# Nanobody edits against an Actinomycetota cupin

The target was a cupin from Actinomycetota, possibly one domain of a larger protein, and the binder was a 125-residue nanobody. Every structure and outcome here came from prediction, and none was measured.

Target sequence: MSKTEVEIRAVFKAEGLVPHSWSNGAGVRYGPHEHPYHKVLYCVEGSITFHTDQGDIKLSAGDRLDLAPETRHAATVGPTGVACLEAARPVR

Starting design: EVQLVESGGGLVQPGGSLRLSCAASGVISNIVAMGWFRQAPGKGREFVATHYTLNGRDRTNYADSVKGRFTISRDNAGNSVYLQMNSLRAEDTAVYYCLFLRRDPRNPFYAYDYWGQGTQVTVSS

Predicted complex (target, then binder):
Amino acid sequence: MSKTEVEIRAVFKAEGLVPHSWSNGAGVRYGPHEHPYHKVLYCVEGSITFHTDQGDIKLSAGDRLDLAPETRHAATVGPTGVACLEAARPVR
Amino acid sequence: EVQLVESGGGLVQPGGSLRLSCAASGVISNIVAMGWFRQAPGKGREFVATHYTLNGRDRTNYADSVKGRFTISRDNAGNSVYLQMNSLRAEDTAVYYCLFLRRDPRNPFYAYDYWGQGTQVTVSS
Repeated sequence: MSKTEVEIRAVFKAEGLVPHSWSNGAGVRYGPHEHPYHKVLYCVEGSITFHTDQGDIKLSAGDRLDLAPETRHAATVGPTGVACLEAARPVR
Repeated sequence: EVQLVESGGGLVQPGGSLRLSCAASGVISNIVAMGWFRQAPGKGREFVATHYTLNGRDRTNYADSVKGRFTISRDNAGNSVYLQMNSLRAEDTAVYYCLFLRRDPRNPFYAYDYWGQGTQVTVSS
């Protein structure tokens, strides 16, 4: 586990969240969708670009993305793949 | 052993301000995050604010309900964290807890959490 991943896991813990990990290979695409929850996501390794109605958001290692509930988004994994940590913050 | 002590809570009118402090009783090395949580009666503990280091850069984050009203800060010379609370509202009434996360130098994949005992903030009209 990299120093960056350890630090990112501590951020989730400091916000009271329990993240799950996911990864994928270069150029993989995730189709458009949305969630009823607030998504908190960190890129741990590699890169990924999120495509939203507000434009594209590129994440590299250490970068954070917060998506408000019901934000439509798709994504494209960067040229060296990506690893991410993600949690849902319940809407209150 | 390190103990965290909160102070600065109290009774305040809506629109008022309070400054919470949290001091460690000893020197803590390898602190990766400091923050504040709160718990209202009959509810779960909720995140308020955090100050953390990621890739050598200091960053802060806030719950949406407190953005623009609360400011987290730390004492660079010591092991203290602060929460400046402005424009207080009745819904801010809670016990506020400070949190320090310390990375274990012997097991870098593990972070110990240290919690204070809590300080009561009451916002009453």

Residues are numbered sequentially along each chain, not by an antibody scheme. Target residues are marked as such, and all others belong to the nanobody.

The starting design sat along the target's N-terminal helix. Framework residues Phe37, Phe47 and Asn61 gathered around target Glu15, with Asn61 making a hydrogen bond. In CDR2, Tyr52 rested on target Val11 and hydrogen-bonded to target Tyr42, Leu54 nestled among target Glu7, Ile8, Tyr42 and Gly62, and Asn55 hydrogen-bonded to target Thr4 and Glu7. In CDR3, Leu99 met target Ala14, Leu101 covered target Ala10, Lys13 and Ala14, and Phe109 reached target Met1 and Val6. Target Lys13 also made a backbone hydrogen bond with Ala111 and a salt bridge with Asp113.

Each step was built on and compared with the reference, the best design so far, beginning with this one.

## Step 1: T53A/L54M

Predicted affinity fell with T53A/L54M. In CDR2, Ala53 lost threonine's faint contact with target Glu7, while Met54 kept most of leucine's neighbours but not target Tyr42. Asn55 traded its hydrogen bonds for one to the backbone of target Ala61. New contacts from Val32 to target Glu7 and Thr50 to target Glu15 did not compensate. Branched leucine may have seated the loop better than flexible methionine, though the edits were not separated.

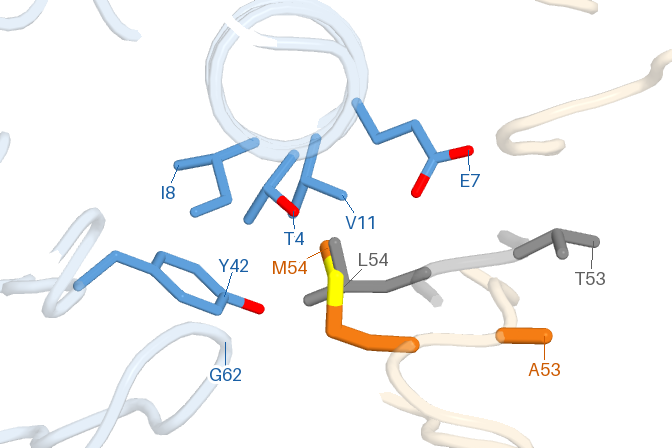
L54M and T53A near target Glu7, Ile8, Tyr42 and Gly62, with old side chains gray, new ones orange and target residues blue. In every panel, a dashed line is a polar contact in that particular model; the text counts only contacts that most of the models share.

## Step 2: V32I

V32I left predicted affinity about level, and the reference stayed. Val32 in CDR1 had only grazed target Ala10. Isoleucine, one carbon larger, made fuller contact there without a clear benefit.

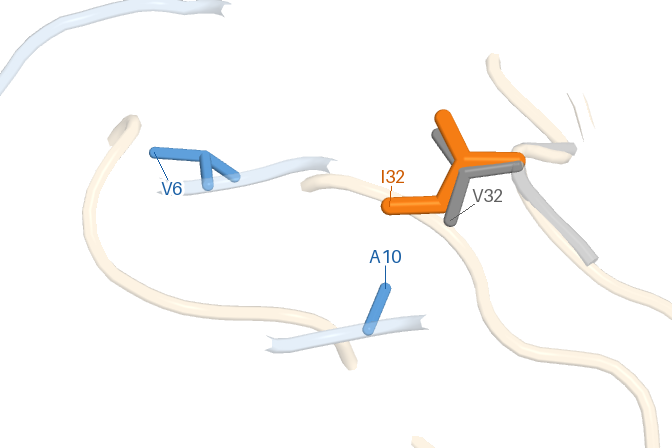
V32I beside target Val6 and Ala10.

## Step 3: N55D/F109L

N55D/F109L was strongly disfavored by the calculation, which gave no reliable complex. Asn55 had hydrogen-bonded to target Thr4 and Glu7, and Phe109 had lain against target Met1 and Val6. Aspartate lacks the amide donor and might have been repelled by target Glu7, but either edit could have contributed.

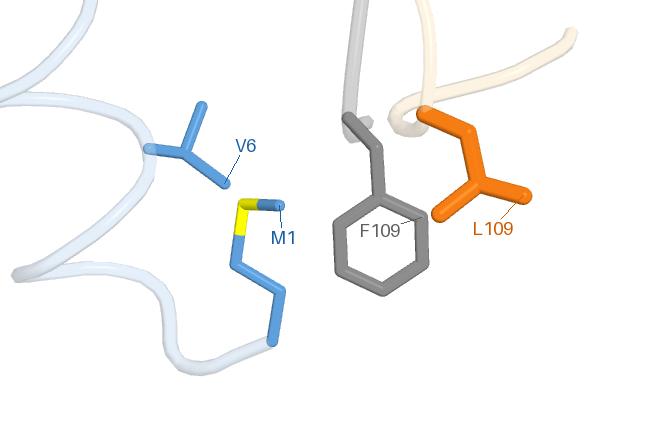
F109L laid onto the earlier pose, by target Met1 and Val6.

## Step 4: Y52R/F109K

Y52R/F109K was expected to be a far weaker binder and could not be placed with confidence. Long cationic chains replaced the Tyr52 ring, which had covered target Val11, and the Phe109 ring by target Met1 and Val6. Burying a charge against that Val11 was one plausible cost.

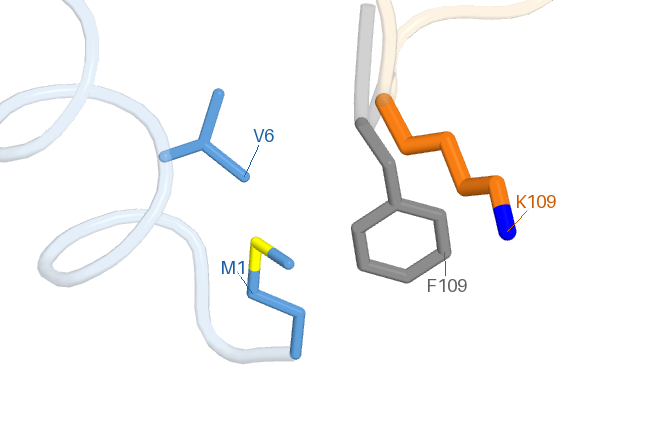
F109K overlaid on the earlier pose, near target Met1 and Val6.

## Step 5: V32W/F109W

With V32W/F109W, predicted affinity fell sharply. No dependable structure showed where the tryptophans went. The space at target Ala10 that had accepted valine and isoleucine at position 32 may have been too small for an indole, although the larger ring at 109 could also have mattered.

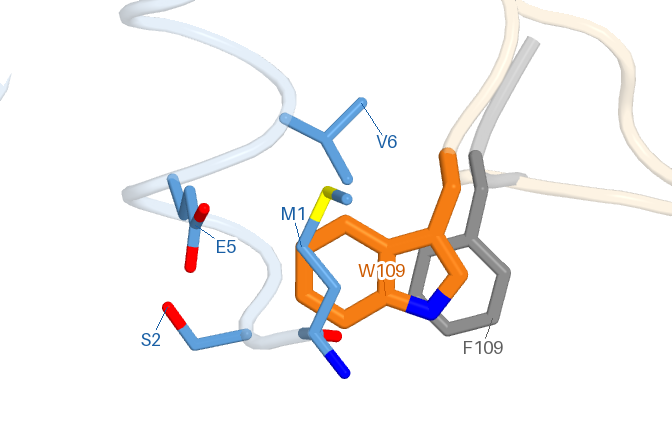
F109W on the earlier pose, with target Met1, Ser2, Glu5 and Val6.

## Step 6: R59N/F109Y

The calculation was roughly indifferent to R59N/F109Y, which was not kept. Asn59 in CDR2 gave up arginine's marginal contact with target Gly62, and Tyr109 held target Met1 but not Val6. Thr50 gained contact with target Glu15 as Leu99 left target Ala14. These contacts were either minor or offset one another.

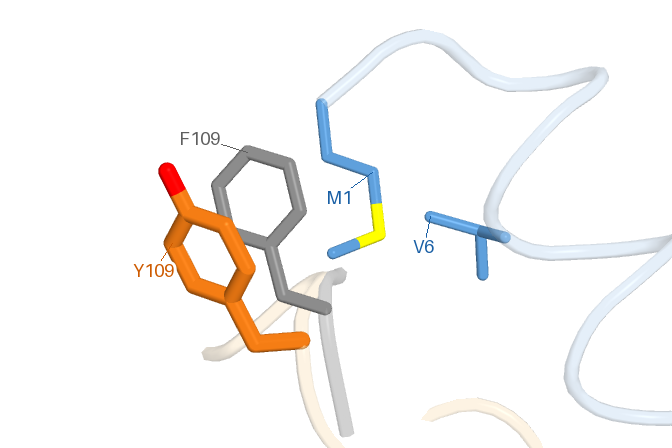
F109Y next to target Met1 and Val6.

## Step 7: L54S

L54S alone made predicted affinity fall steeply, leaving no trustworthy binding mode. Leucine had filled the space among target Glu7, Ile8, Tyr42 and Gly62. Small, polar serine could bury little of that surface, suggesting that Leu54 was a hydrophobic anchor.

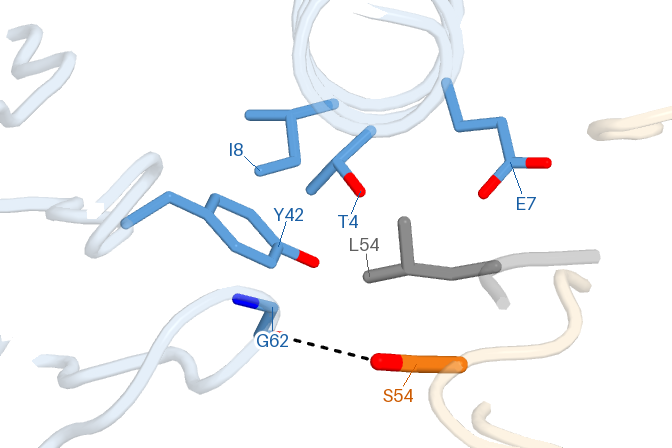
L54S among target Glu7, Ile8, Tyr42 and Gly62.

## Step 8: L101D/R103N

The CDR3 pair L101D/R103N was heavily disfavored, and its placement was uncertain. Leu101 had covered target Ala10, Lys13 and Ala14, whereas Arg103 had only brushed target Lys3. Stripping water from a carboxylate to set it against alanine methyl groups seemed the likelier penalty, though this was not isolated.

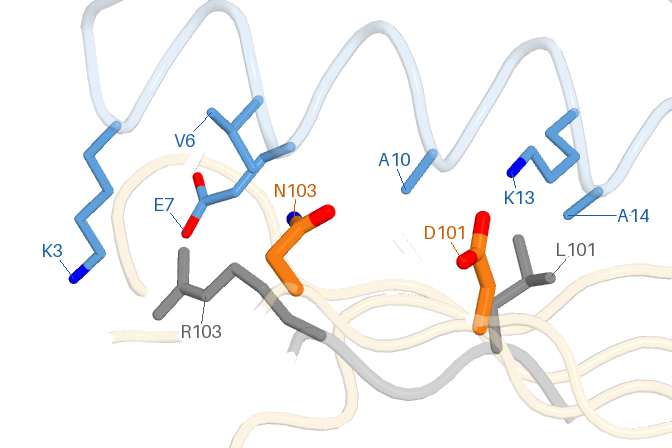
L101D and R103N facing target Lys3, Ala10, Lys13 and Ala14.

## Step 9: T53K/A111L

Predicted affinity rose with T53K/A111L, which became the reference. Lys53, like threonine, only skimmed target Glu7. Position 111 exchanged its backbone hydrogen bond with target Lys13 for leucine contact with target Ala10, and Leu99 lost target Ala14. Added nonpolar burial may have helped, as may a positive charge near target Glu7, but neither edit was tried alone.

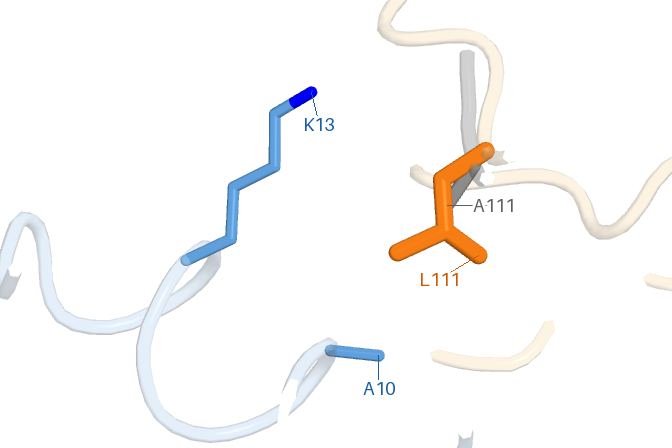
A111L beside target Ala10 and Lys13.

## Step 10: T50S/P108T

T50S/P108T was expected to bind much more weakly, and no credible complex emerged. Thr50 in CDR2 had made only light contact with target Ala14 and Glu15, as had Pro108 in CDR3 with target Val6. Those contacts did not explain the loss, though removing proline might have loosened CDR3.

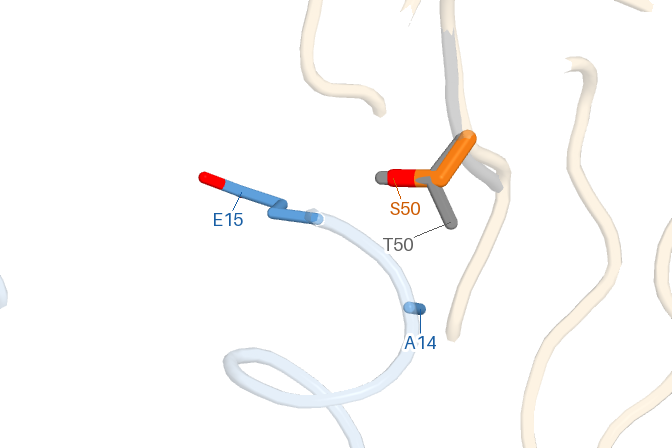
T50S superimposed on the earlier pose, by target Ala14 and Glu15.

## Step 11: Y52M/L101K

The calculation strongly disfavored Y52M/L101K and settled on no convincing arrangement. Methionine removed the ring that had covered target Val11, while lysine put a positive charge where Leu101 had met target Ala10, Lys13 and Ala14. Lost ring contact and repulsion from target Lys13 were both possible causes.

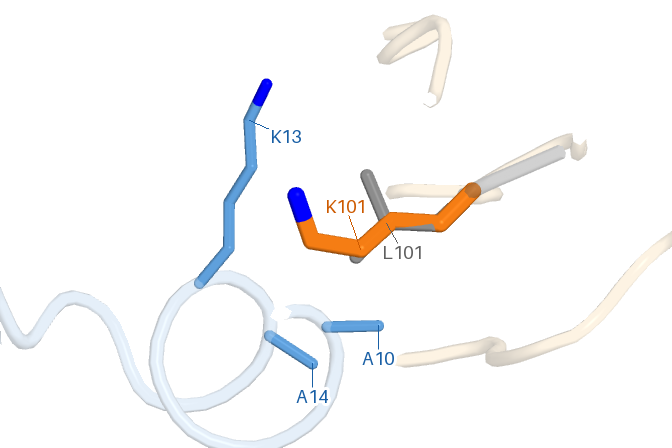
L101K on the earlier pose, facing target Ala10, Lys13 and Ala14.

## Step 12: V32I

V32I, now made alongside T53K/A111L, was favored by the calculation and joined the reference. Isoleucine again firmed up the contact with target Ala10, so that contact alone did not explain the difference from step 2. Leu111 now met the same alanine, and the two side chains may have enclosed it better together.

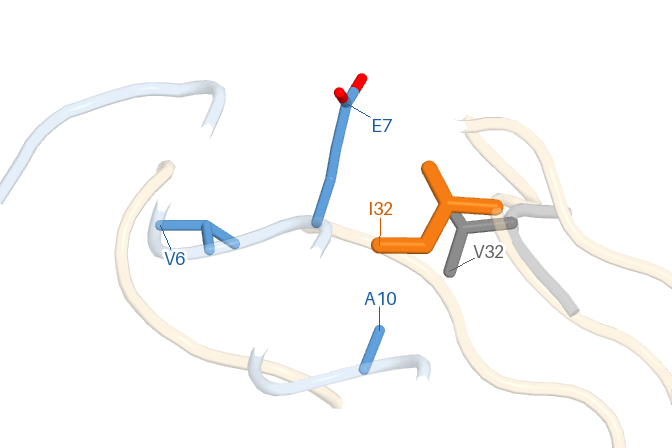
V32I near target Val6, Glu7 and Ala10.

## Step 13: L101W/D113E

L101W/D113E brought a large fall in predicted affinity, with no reliable geometry. Tryptophan may have been too bulky for leucine's place over target Ala10 and Ala14. Glutamate kept the charge that had paired Asp113 with target Lys13, but the effect of its extra length was unknown.

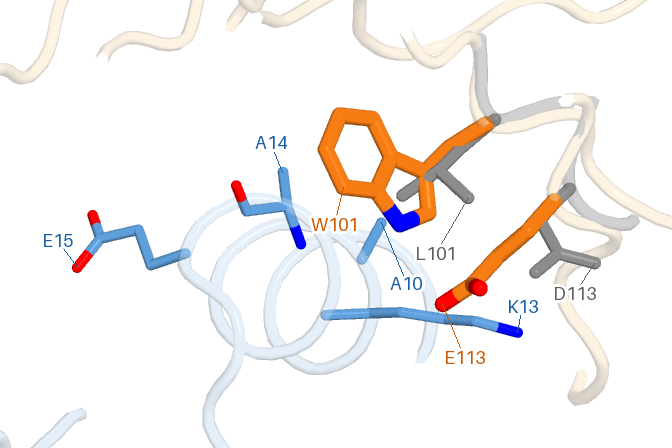
L101W and D113E laid onto the earlier pose, along target Ala10, Lys13, Ala14 and Glu15.

## Step 14: D104S/F109N

D104S/F109N was expected to be a stronger binder and was carried forward. Position 104 in CDR3 had no lasting target contact before or after. Phe109 had touched target Met1, Ser2 and Val6, of which Asn109 kept only Met1, while Ile32 gained target Glu7. The contacts did not readily explain the gain, but an aromatic ring at 109 appeared dispensable.

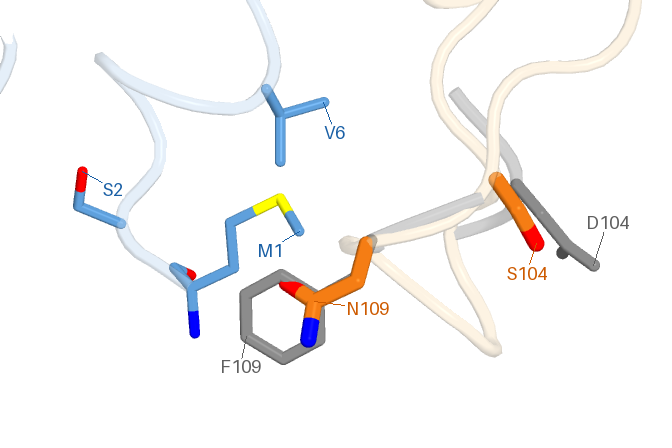
F109N and D104S, with target Met1, Ser2 and Val6.

## Step 15: Y52F

Predicted affinity was essentially unchanged by Y52F, so the reference kept tyrosine. Phenylalanine still covered target Val11 but could not hydrogen-bond to target Tyr42. The hydroxyl therefore seemed to add little.

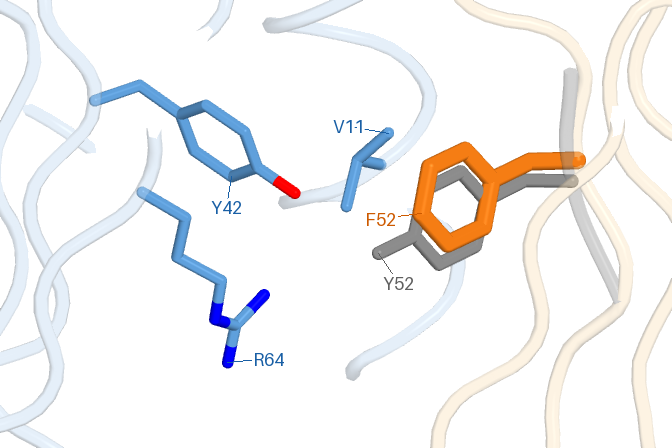
Y52F beside target Val11, Tyr42 and Arg64.

## Step 16: T50Y

T50Y was strongly disfavored, and the nanobody had no well-defined position. Threonine had sat at the edge of contact with target Ala14 and Glu15. That light touch probably did not mean there was room for a phenol ring.

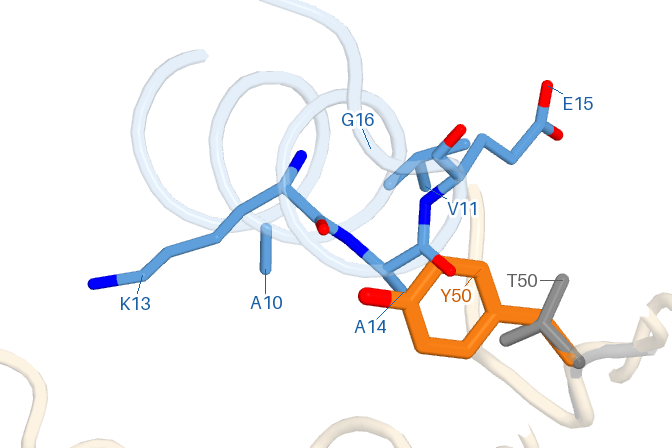
T50Y overlaid on the earlier pose, near target Val11, Ala14 and Glu15.

## Step 17: A33R/T50I

A33R/T50I was predicted to bind far more weakly and gave no dependable complex. Ala33 in CDR1 had grazed target Ala10 and Ala14, a nonpolar surface that probably suited a long, charged arginine poorly. Isoleucine also removed the Thr50 hydroxyl near target Glu15, so the cause remained ambiguous.

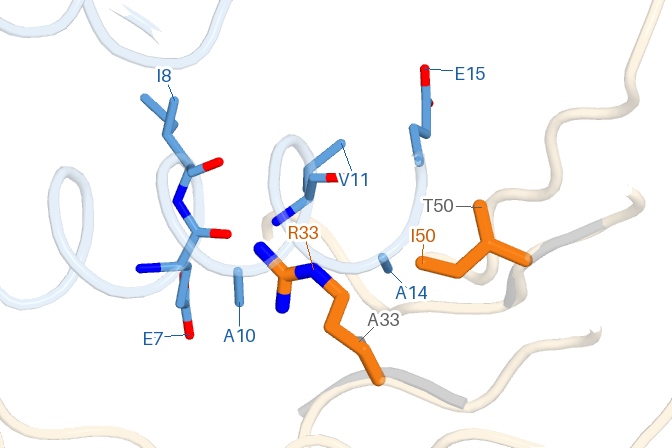
A33R and T50I on the earlier pose, by target Ala10, Val11, Ala14 and Glu15.

## Step 18: L54T/D113E

Predicted affinity fell a long way with L54T/D113E. Glu113 preserved the salt bridge to target Lys13, but Thr54 only brushed target Glu7 and Val11, losing target Ile8, Tyr42 and Gly62. Asn55 lost its bond to target Thr4, Ile32 left target Glu7 and Leu111 left target Arg9, although Asn61 gained contact with target Glu15. Together with step 7, this pointed to the loss of Leu54 as the likelier cause.

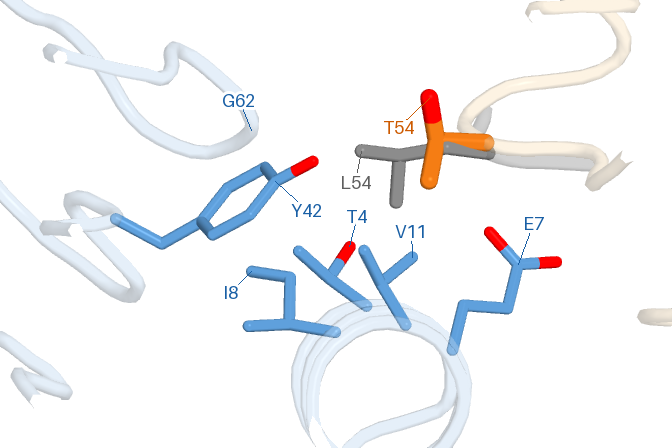
L54T among target Glu7, Ile8, Val11, Tyr42 and Gly62.

## Step 19: L101W/R103Y

The calculation heavily disfavored L101W/R103Y and could not place it reliably. Arg103 had by now rested against target Lys3 and Val6, despite sharing the lysine's charge. Any relief of that repulsion was apparently outweighed, perhaps by tryptophan crowding target Ala10 and Ala14.

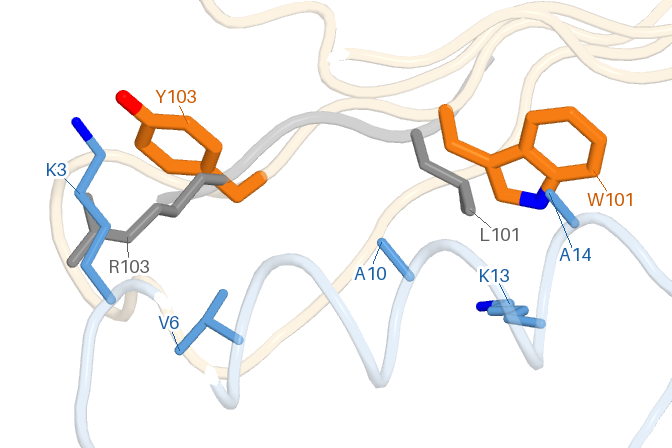
L101W and R103Y near target Lys3, Val6, Ala10, Lys13 and Ala14.

## The final design

The best design was the reference from step 14, carrying V32I/T53K/D104S/F109N/A111L. It was expected to be a far stronger binder than the start, and its interface was predicted with confidence.

Final sequence: EVQLVESGGGLVQPGGSLRLSCAASGVISNIIAMGWFRQAPGKGREFVATHYKLNGRDRTNYADSVKGRFTISRDNAGNSVYLQMNSLRAEDTAVYYCLFLRRSPRNPNYLYDYWGQGTQVTVSS

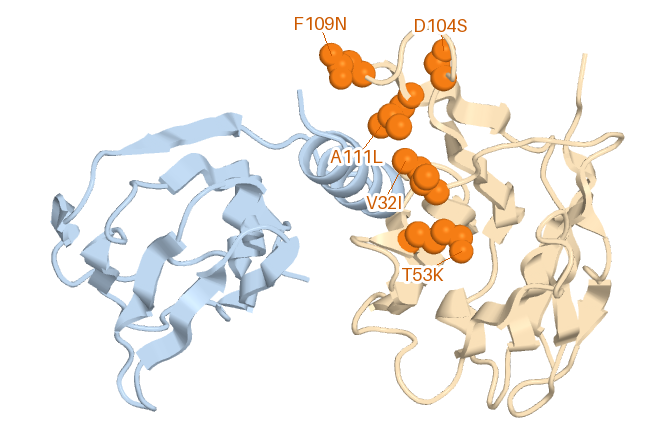
The whole final complex, with the target pale blue, the binder pale orange and side chains that differ from the start as orange spheres.

## What this target wants from a binder

The predictions favored medium-sized aliphatic side chains along the target helix. Leu54, against target Ile8 and Tyr42, was the best-supported anchor. Ile32, Leu101 and Leu111 converged on target Ala10, with Leu111 also reaching target Val6 and Arg9, and Ile32 helped only once T53K/A111L was present. Either tyrosine or phenylalanine served at 52, over target Val11.

Around this core, the favored designs kept Asn55 bonded to target Thr4 and Glu7, and Asp113 paired with target Lys13. Phe37, Phe47 and Asn61 held the helix end near target Glu15, though they were never varied. Position 109 could be small and polar.

The calculation disfavored small polar residues at 54 and a bulky ring at 50, where no design lacking threonine fared well. Charged or oversized residues at 101, nonaromatic ones at 52, aspartate at 55, tryptophan at 32 and arginine at 33 also looked best avoided, although that evidence came only from paired edits.